# Designing a minibinder against MobC

A lone tryptophan marks one end of a long, helical and largely hydrophobic site on MobC, a plasmid mobilization relaxosome protein from Chitinophagaceae. A 70-residue minibinder lays two helices along this site. All structures here are computed, and each effect on binding reflects a model's judgment of the interface, not a measurement.

Target sequence: MRKKVKELDALKYDIKLRVTQHHYDRLNKLLSASRYRNMSELLRDIVCNRQVITYTHDESLDIVMIELVRLRKELNSIGININQITRQINSTAKQVLKVTLVLQATAMLKEVKDSMQPILSIVAELSKKWLRK

Starting binder: VRRLISRLRRLYREIRELIDEGRDLARRRRDNGDDDDDDEAVERFYRRAIRVMRELLFILFLLIFFIASQ

Predicted complex (target, then binder):
């Protein structure tokens, strides 16, 4: 009779998983230091009762991380190019060349600005969510 | 985090200013020819651009570290 255990609370499903030796050793240490009777009870508490497993790590944070990594890569490339242009300007006095190098640096800065704008928009939305949490 | 976001917005404004300055420098050199003040202005432009880029990389590193540690 399942009246004392609601349908949603019944243990109906088996879950099988594999872990590395490192994580297996850590799980055994946790079990030994805990009040849990067996590994299944420990894992069930971790999986079912830890709200930190799902975290509030929503899609917006993942998008921000991806865009930050892209911007960092672009900045590294632009930083190298700007240093090369600076050396060329210091070694030449021709006016036409200096104008071209200034325009190149300005175009690179515009690319950086355009890459920053999505990040600033997402951060503004995340600031609202972070304040409410 | 709020200070990092505020610094990021400030850097965005500085980059917009640098873009305008670069366009102005290119226009002035085309119109006026060689000018000693322009050489100093061009060097200042690049020095500011490099500083802003390095500061932005540092702020991005801190933001990536902060988000990854959440």
């Amino acid at each position: 009779m399942r009246k004392k255990v609601k349908e949603l609370d019944a243990l109906k499903y088996d879950i099988k998983l594999r872990v590395t030796q490192h994580h297996y050793d850590r799980l055994n240490k946790l079990l030994s230091a805990s009040r849990y009777r067996n590994m299944s009870e420990l894992l069930r508490d971790i999986v079912c009762n830890r709200q930190v497993i799902t975290y509030t790590h929503d899609e917006s944070l993942d998008i921000v991380m991806i865009e930050l990594v892209r911007l960092r890569k672009e900045l590294n490339s632009i930083g190298i190019n700007i240093n090369q242009i600076t050396r060329q300007i210091n070694s030449t006095a021709k006016q036409v060349l200096k104008v071209t190098l200034v325009l190149q640096a300005t175009a690179m800065l515009k690319e950086v600005k355009d890459s920053m704008q999505p990040i600033l928009s997402i951060v503004a939305e995340l600031s609202k969510k972070w304040l409410r949490k | 985090v709020r200070r990092l976001i505020s610094r990021l917005r400030r850097l965005y404004r500085e980059i917009r200013e640098l873009i305008d300055e670069g366009r102005d420098l290119a226009r002035r050199r085309r119109d006026n020819g060689d000018d000693d003040d322009d050489d100093e202005a061009v060097e200042r432009f690049y020095r500011r651009a490099i500083r802003v880029m390095r500061e932005l990389l540092f702020i991005l590193f801190l933001l990536i570290f902060f988000i990854a540690s959440q």

Each mutant carries one binder substitution and is compared with the working design, the best so far.

## Tyrosine 12 to phenylalanine

This first-helix substitution is predicted to be very harmful. Tyr12 rests against the target's Lys113, Met116 and Leu120 and hydrogen-bonds to Gln117. Phenylalanine keeps the ring but lacks the hydroxyl, and the mutant has no reliable pose, suggesting that the polar tip matters.

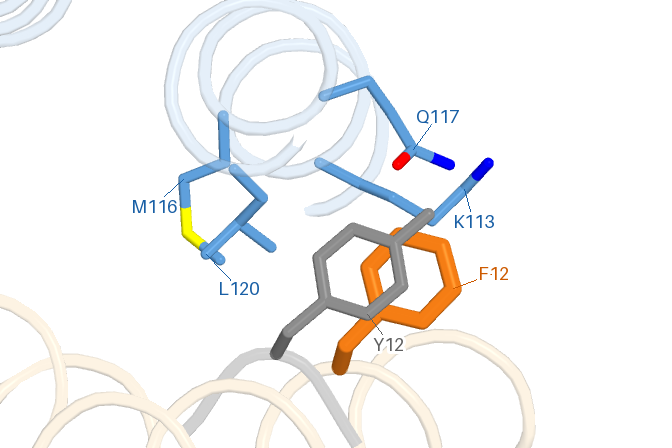
Tyrosine 12 to phenylalanine beside Lys113, Met116, Gln117 and Leu120, with the old side chain gray, the new one orange and target residues blue. Each close-up shows one of several predicted models, with close polar atoms joined by dashes; the text goes by what most predictions agree on, which may be fewer bonds.

## Leucine 18 to phenylalanine

The model rates this change as very harmful. Leu18, in the first helix, contacts the target's Leu109, while the mutant cannot be placed with confidence. A rigid ring may be too bulky here.

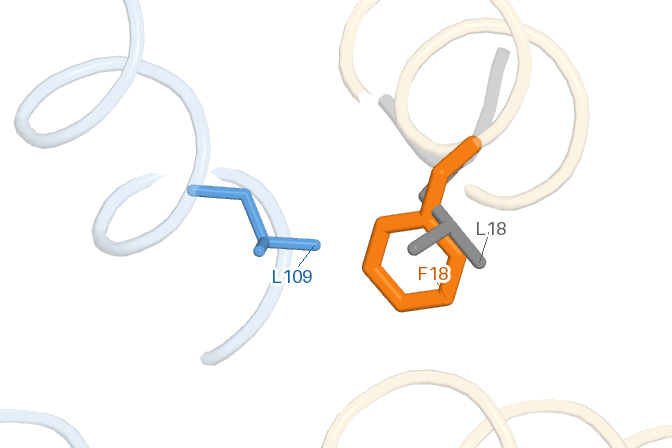
Leucine 18 to phenylalanine near the target's Leu109, overlaid on the earlier pose.

## Isoleucine 19 to serine

Serine is predicted to be harmless but no improvement, so isoleucine stays. Ile19 nestles among the target's Thr106, Leu109, Lys110 and Lys113. The mutant binds in a different modelled pose, with a backbone hydrogen bond from Ser19 to the target's Asn81, so it does not show that serine suits the original site.

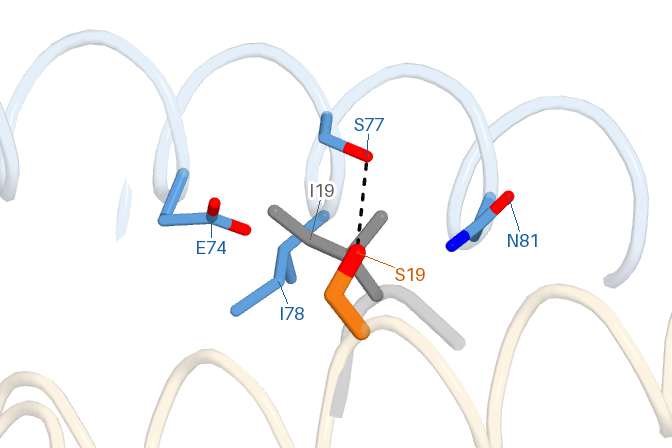
Isoleucine 19 to serine near the target's Glu74, Ser77, Ile78 and Asn81, with the old binder overlaid on the new pose.

## Leucine 56 to proline

Proline in the second helix is expected to be very harmful. Leu56 lies against the target's Leu75 and Met116, and no dependable complex emerges without it. Proline shortens the hydrophobic side chain and may also distort the helix.

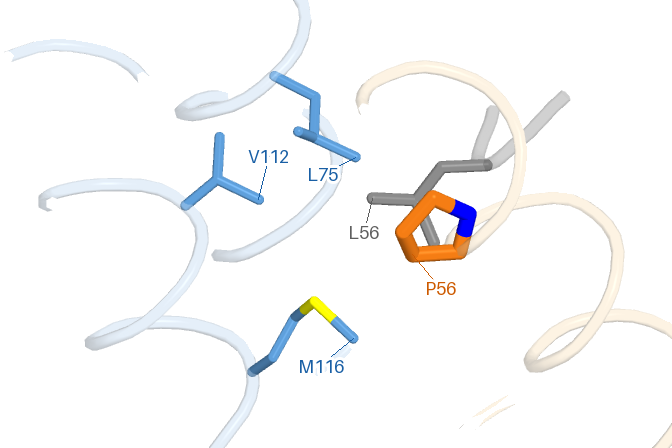
Leucine 56 to proline beside the target's Leu75, Val112 and Met116.

## Alanine 26 to leucine

The prediction for this mutant is very harmful. Ala26, late in the first helix, touches the target's Leu103; with leucine, the pose becomes uncertain. The helices probably approach too closely for a larger side chain.

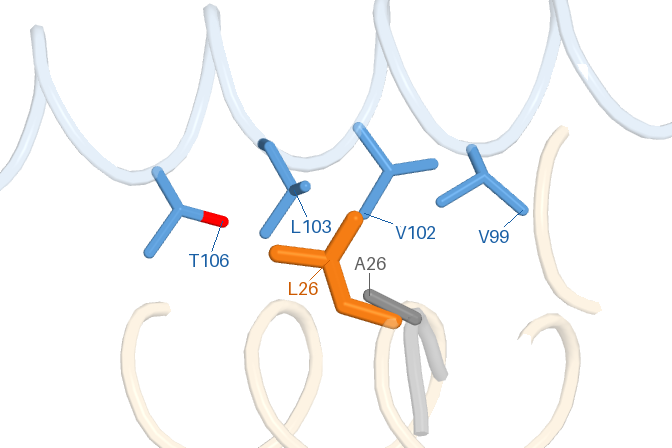
Alanine 26 to leucine near the target's Val99, Val102, Leu103 and Thr106, overlaid on the earlier pose.

## Leucine 8 to glycine

Removing this side chain is predicted to be very harmful. Leu8 covers the target's Met116 and Leu120, and the mutant finds no convincing placement. Glycine offers no such cover and may loosen the first helix.

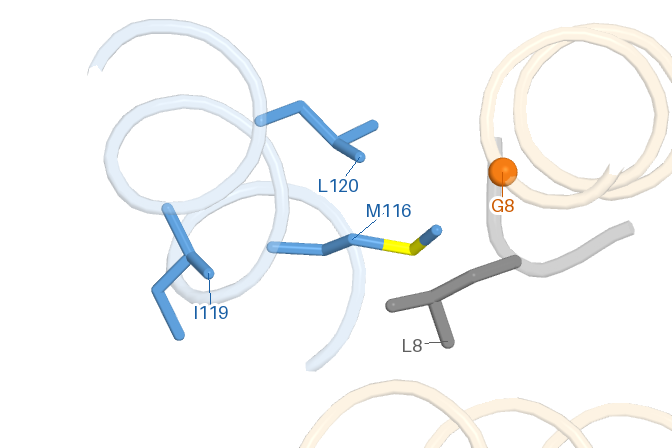
Leucine 8 to glycine beside the target's Met116, Ile119 and Leu120.

## Aspartate 34 to glutamine

This loop substitution is computed to be harmless, with no gain to carry forward. Asp34 grazes the target's Gln95, and the longer glutamine settles against it. The binder's Tyr12 meanwhile loses its hydrogen bond to Gln117, so that bond alone may not explain the sensitivity of position 12.

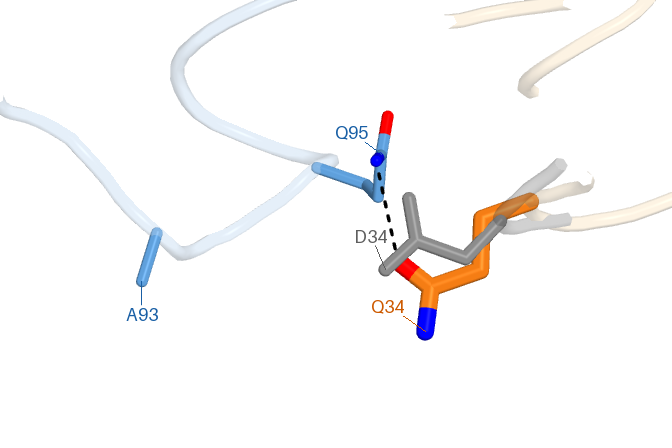
Aspartate 34 to glutamine near the target's Ala93 and Gln95.

## Arginine 29 to glutamine

The model finds glutamine harmless, and the working design is unchanged. Arg29, at the end of the first helix, contacts the target's Gln95 and Val99; glutamine keeps only Val99. Elsewhere, the binder's Tyr46 gains contact with Thr86 and its Leu57 with Asn76. The positive charge appears dispensable.

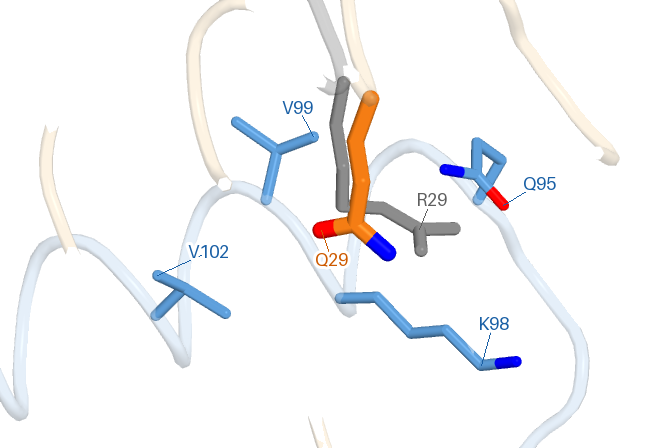
Arginine 29 to glutamine beside the target's Gln95, Lys98, Val99 and Val102.

## Leucine 56 to glutamate

Glutamate is predicted to be very harmful. Leucine's contacts with the target's Leu75 and Met116 give way to an uncertain pose. Glutamate suits helices, so the likelier problem is a charge among hydrophobic neighbors.

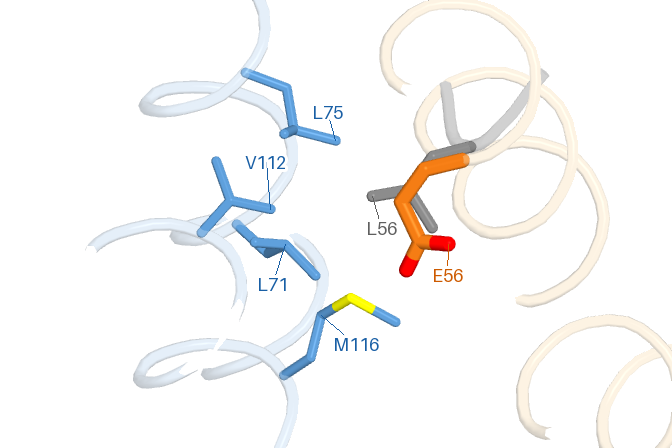
Leucine 56 to glutamate near the target's Leu71, Leu75, Val112 and Met116, overlaid on the earlier pose.

## Tyrosine 12 to glutamine

This substitution also comes out as very harmful in the prediction, leaving no trustworthy pose. Glutamine can hydrogen-bond but has no ring to spread over the target's Lys113, Met116 and Leu120. Together with the phenylalanine mutant, it suggests that both ring and hydroxyl count.

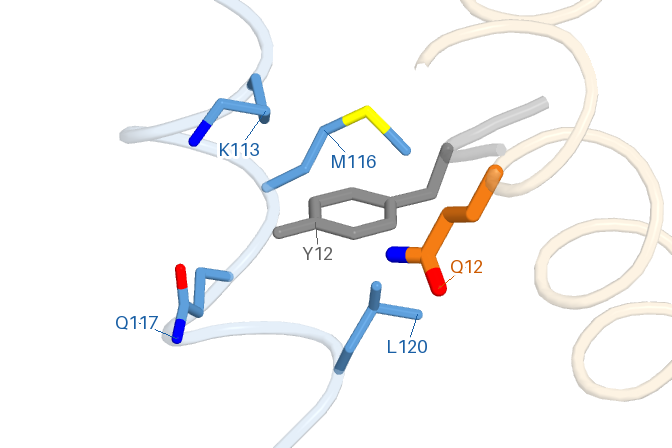
Tyrosine 12 to glutamine near the target's Lys113, Met116, Gln117 and Leu120, overlaid on the earlier pose.

## Alanine 68 to lysine

Lysine near the end of the second helix is expected to be harmless and is not adopted. Ala68 brushes the target's Met65, whereas lysine leans on it. Added contact at this edge seems to be worth little.

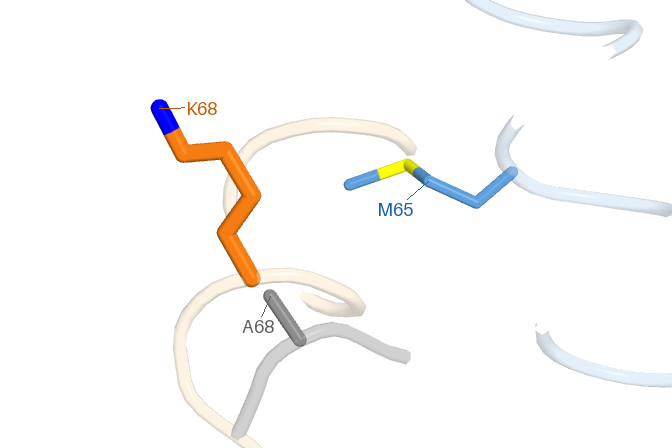
Alanine 68 to lysine beside the target's Met65.

## Leucine 60 to alanine

Trimming this side chain is predicted to be harmful. Leu60, in the second helix, reaches the target's Leu71, Arg72 and Leu75, but alanine makes no lasting contact and is presumably too short. The binder's Ile15 also loses touch with Lys113.

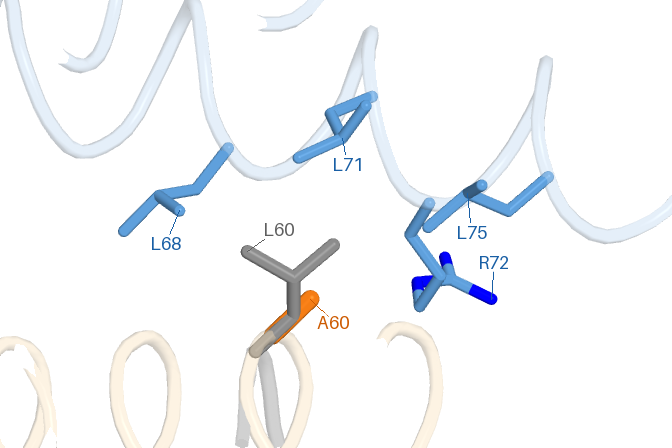
Leucine 60 to alanine beside the target's Leu68, Leu71, Arg72 and Leu75.

## Leucine 56 to tryptophan

Tryptophan is computed to be harmful, though less so than proline or glutamate. Again no reliable pose emerges. The ring is hydrophobic but probably too large for leucine's place against the target's Leu75 and Met116, so shape seems to matter as well as polarity.

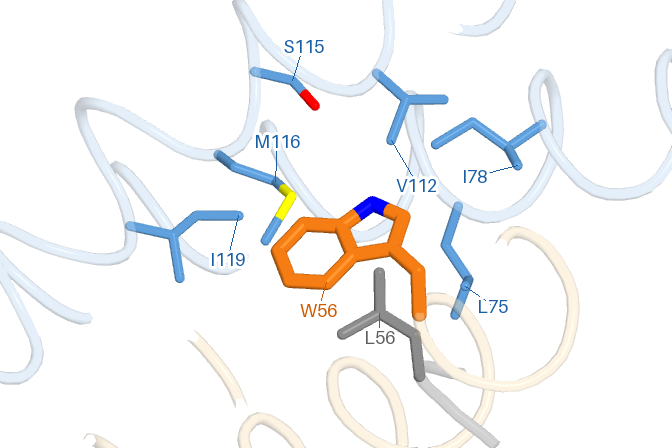
Leucine 56 to tryptophan among the target's Leu75, Ile78, Val112, Ser115, Met116 and Ile119.

## Glycine 22 to tyrosine

The model judges this mutant very harmful. Gly22, in the first helix, only skims the target's Val102 and Thr106, and tyrosine leaves the placement unresolved. Glycine's sparse contact may reflect a tight approach with no room for a ring.

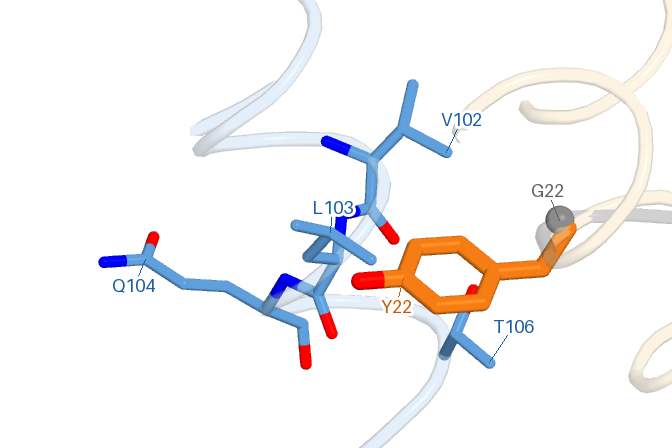
Glycine 22 to tyrosine near the target's Val102, Leu103, Gln104 and Thr106, overlaid on the earlier pose.

## Valine 42 to tryptophan

A very harmful effect is predicted here. Val42, early in the second helix, meets the target's Val102, while the mutant has no credible pose. Tryptophan likely crowds this compact contact.

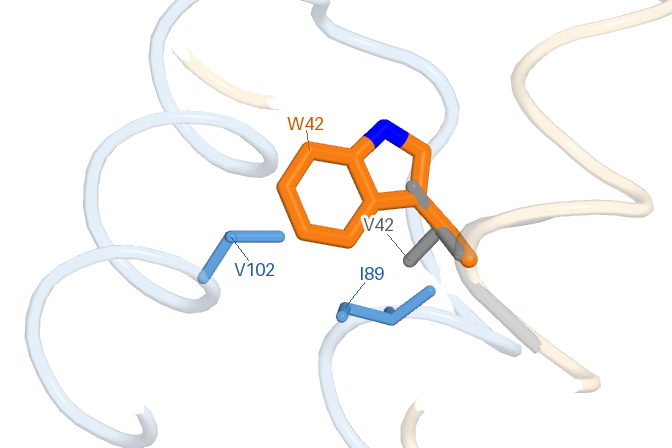
Valine 42 to tryptophan near the target's Ile89 and Val102, overlaid on the earlier pose.

## Leucine 25 to arginine

Arginine is predicted to be very harmful. Leu25, in the first helix, hardly reaches the target's Val102, yet the mutant cannot be placed reliably. The contacts do not explain this; leucine may help hold the binder's own helices together.

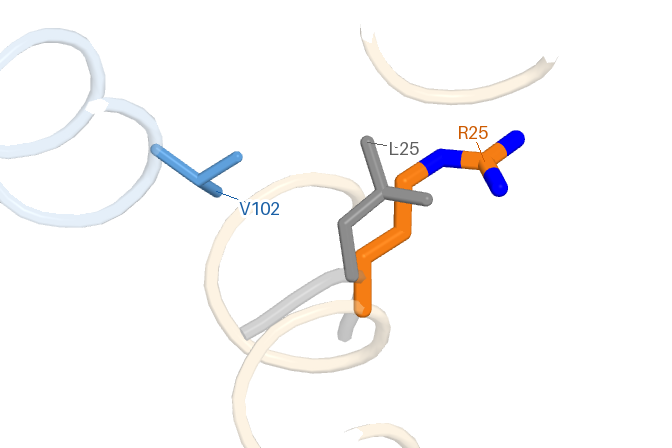
Leucine 25 to arginine near the target's Val102.

## Tyrosine 46 to phenylalanine

This second-helix substitution is predicted to be very helpful, and the mutant becomes the working design. Tyr46 sits among the target's Ile85, Ile89, Leu101, Val102 and Ala105, hydrogen-bonding to the backbone of Leu101 and Val102. Phenylalanine gives up those bonds and the Leu101 contact, keeps the other neighbors and adds Thr86.

Elsewhere, the binder's Ala49 gains contact with Leu109, and its Leu57 touches Asn76 and forms a backbone hydrogen bond to Arg72, while its Leu60 loses Leu71. A plain ring probably seats better in this hydrophobic pocket, where burying a hydroxyl may cost more than its bonds repay.

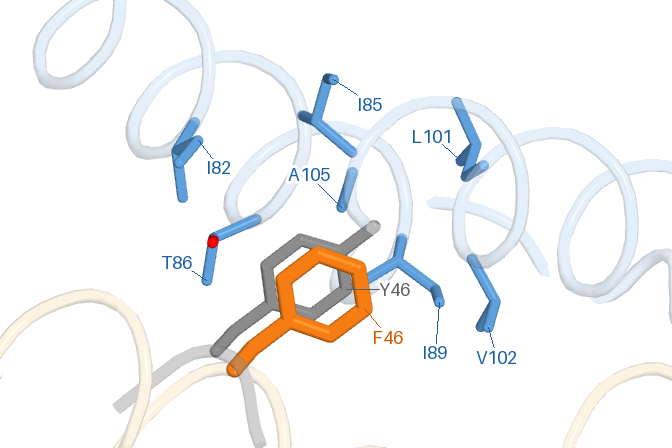
Tyrosine 46 to phenylalanine among the target's Ile82, Ile85, Thr86, Ile89, Leu101, Val102 and Ala105.

## Phenylalanine 61 to aspartate

Added to Phe46, aspartate is computed to be helpful and joins the working design. Phe61, in the second helix, scarcely touches the target's Arg72, whereas Asp61 forms a salt bridge with it. The binder's Arg29 gains contact with Lys98, and its Leu57 loses the backbone bond to Arg72. Trading an underused ring for a complementary charge plausibly explains the gain.

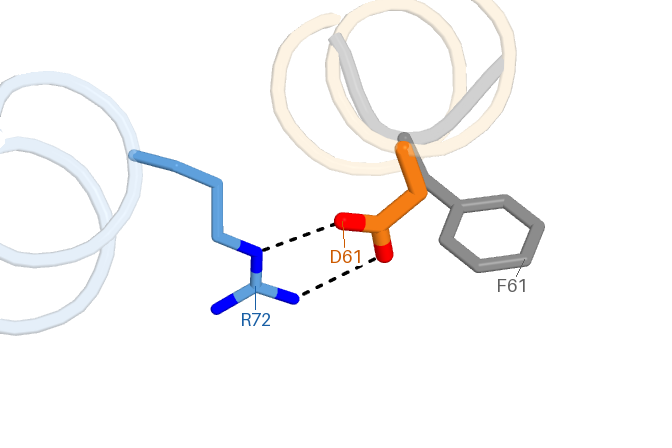
Phenylalanine 61 to aspartate beside the target's Arg72.

## The resulting design

The best design carries Phe46 and Asp61. It is predicted to bind far better than the starting binder, with a confidently modelled interface.

Final binder: VRRLISRLRRLYREIRELIDEGRDLARRRRDNGDDDDDDEAVERFFRRAIRVMRELLFILDLLIFFIASQ

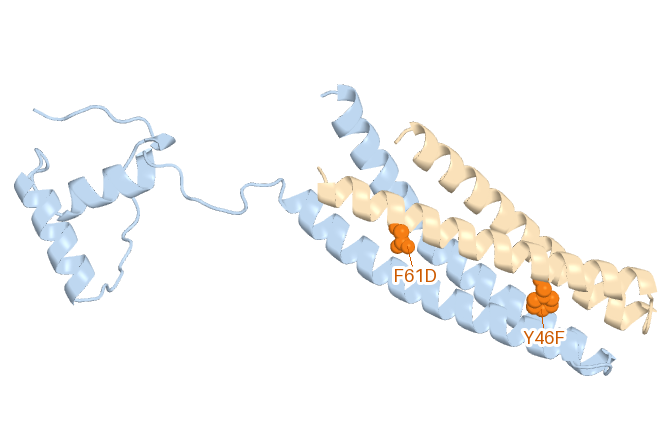
The final complex, with the target pale blue, the binder pale orange and the side chains that differ from the start as orange spheres.

## What MobC wants from a binder

The predictions favor a well-fitted hydrophobic face with selected polar partners. On the binder's second helix, they prefer phenylalanine at 46 for the pocket around the target's Ile85, Ile89 and Val102, leucines at 56 and 60 for the stretch around Leu75, and aspartate at 61 opposite Arg72. On the first helix, they favor tyrosine at 12 and leucine at 8 near the target's Met116 and Leu120, along with leucines at 18 and 25.

They argue against extra bulk at binder positions 18, 22, 26, 42 and 56, against shrinking 8 or 60, against arginine at 25, and against proline or glutamate at 56. Positions 29, 34 and 68 tolerate the polar substitutions tried, without predicted benefit.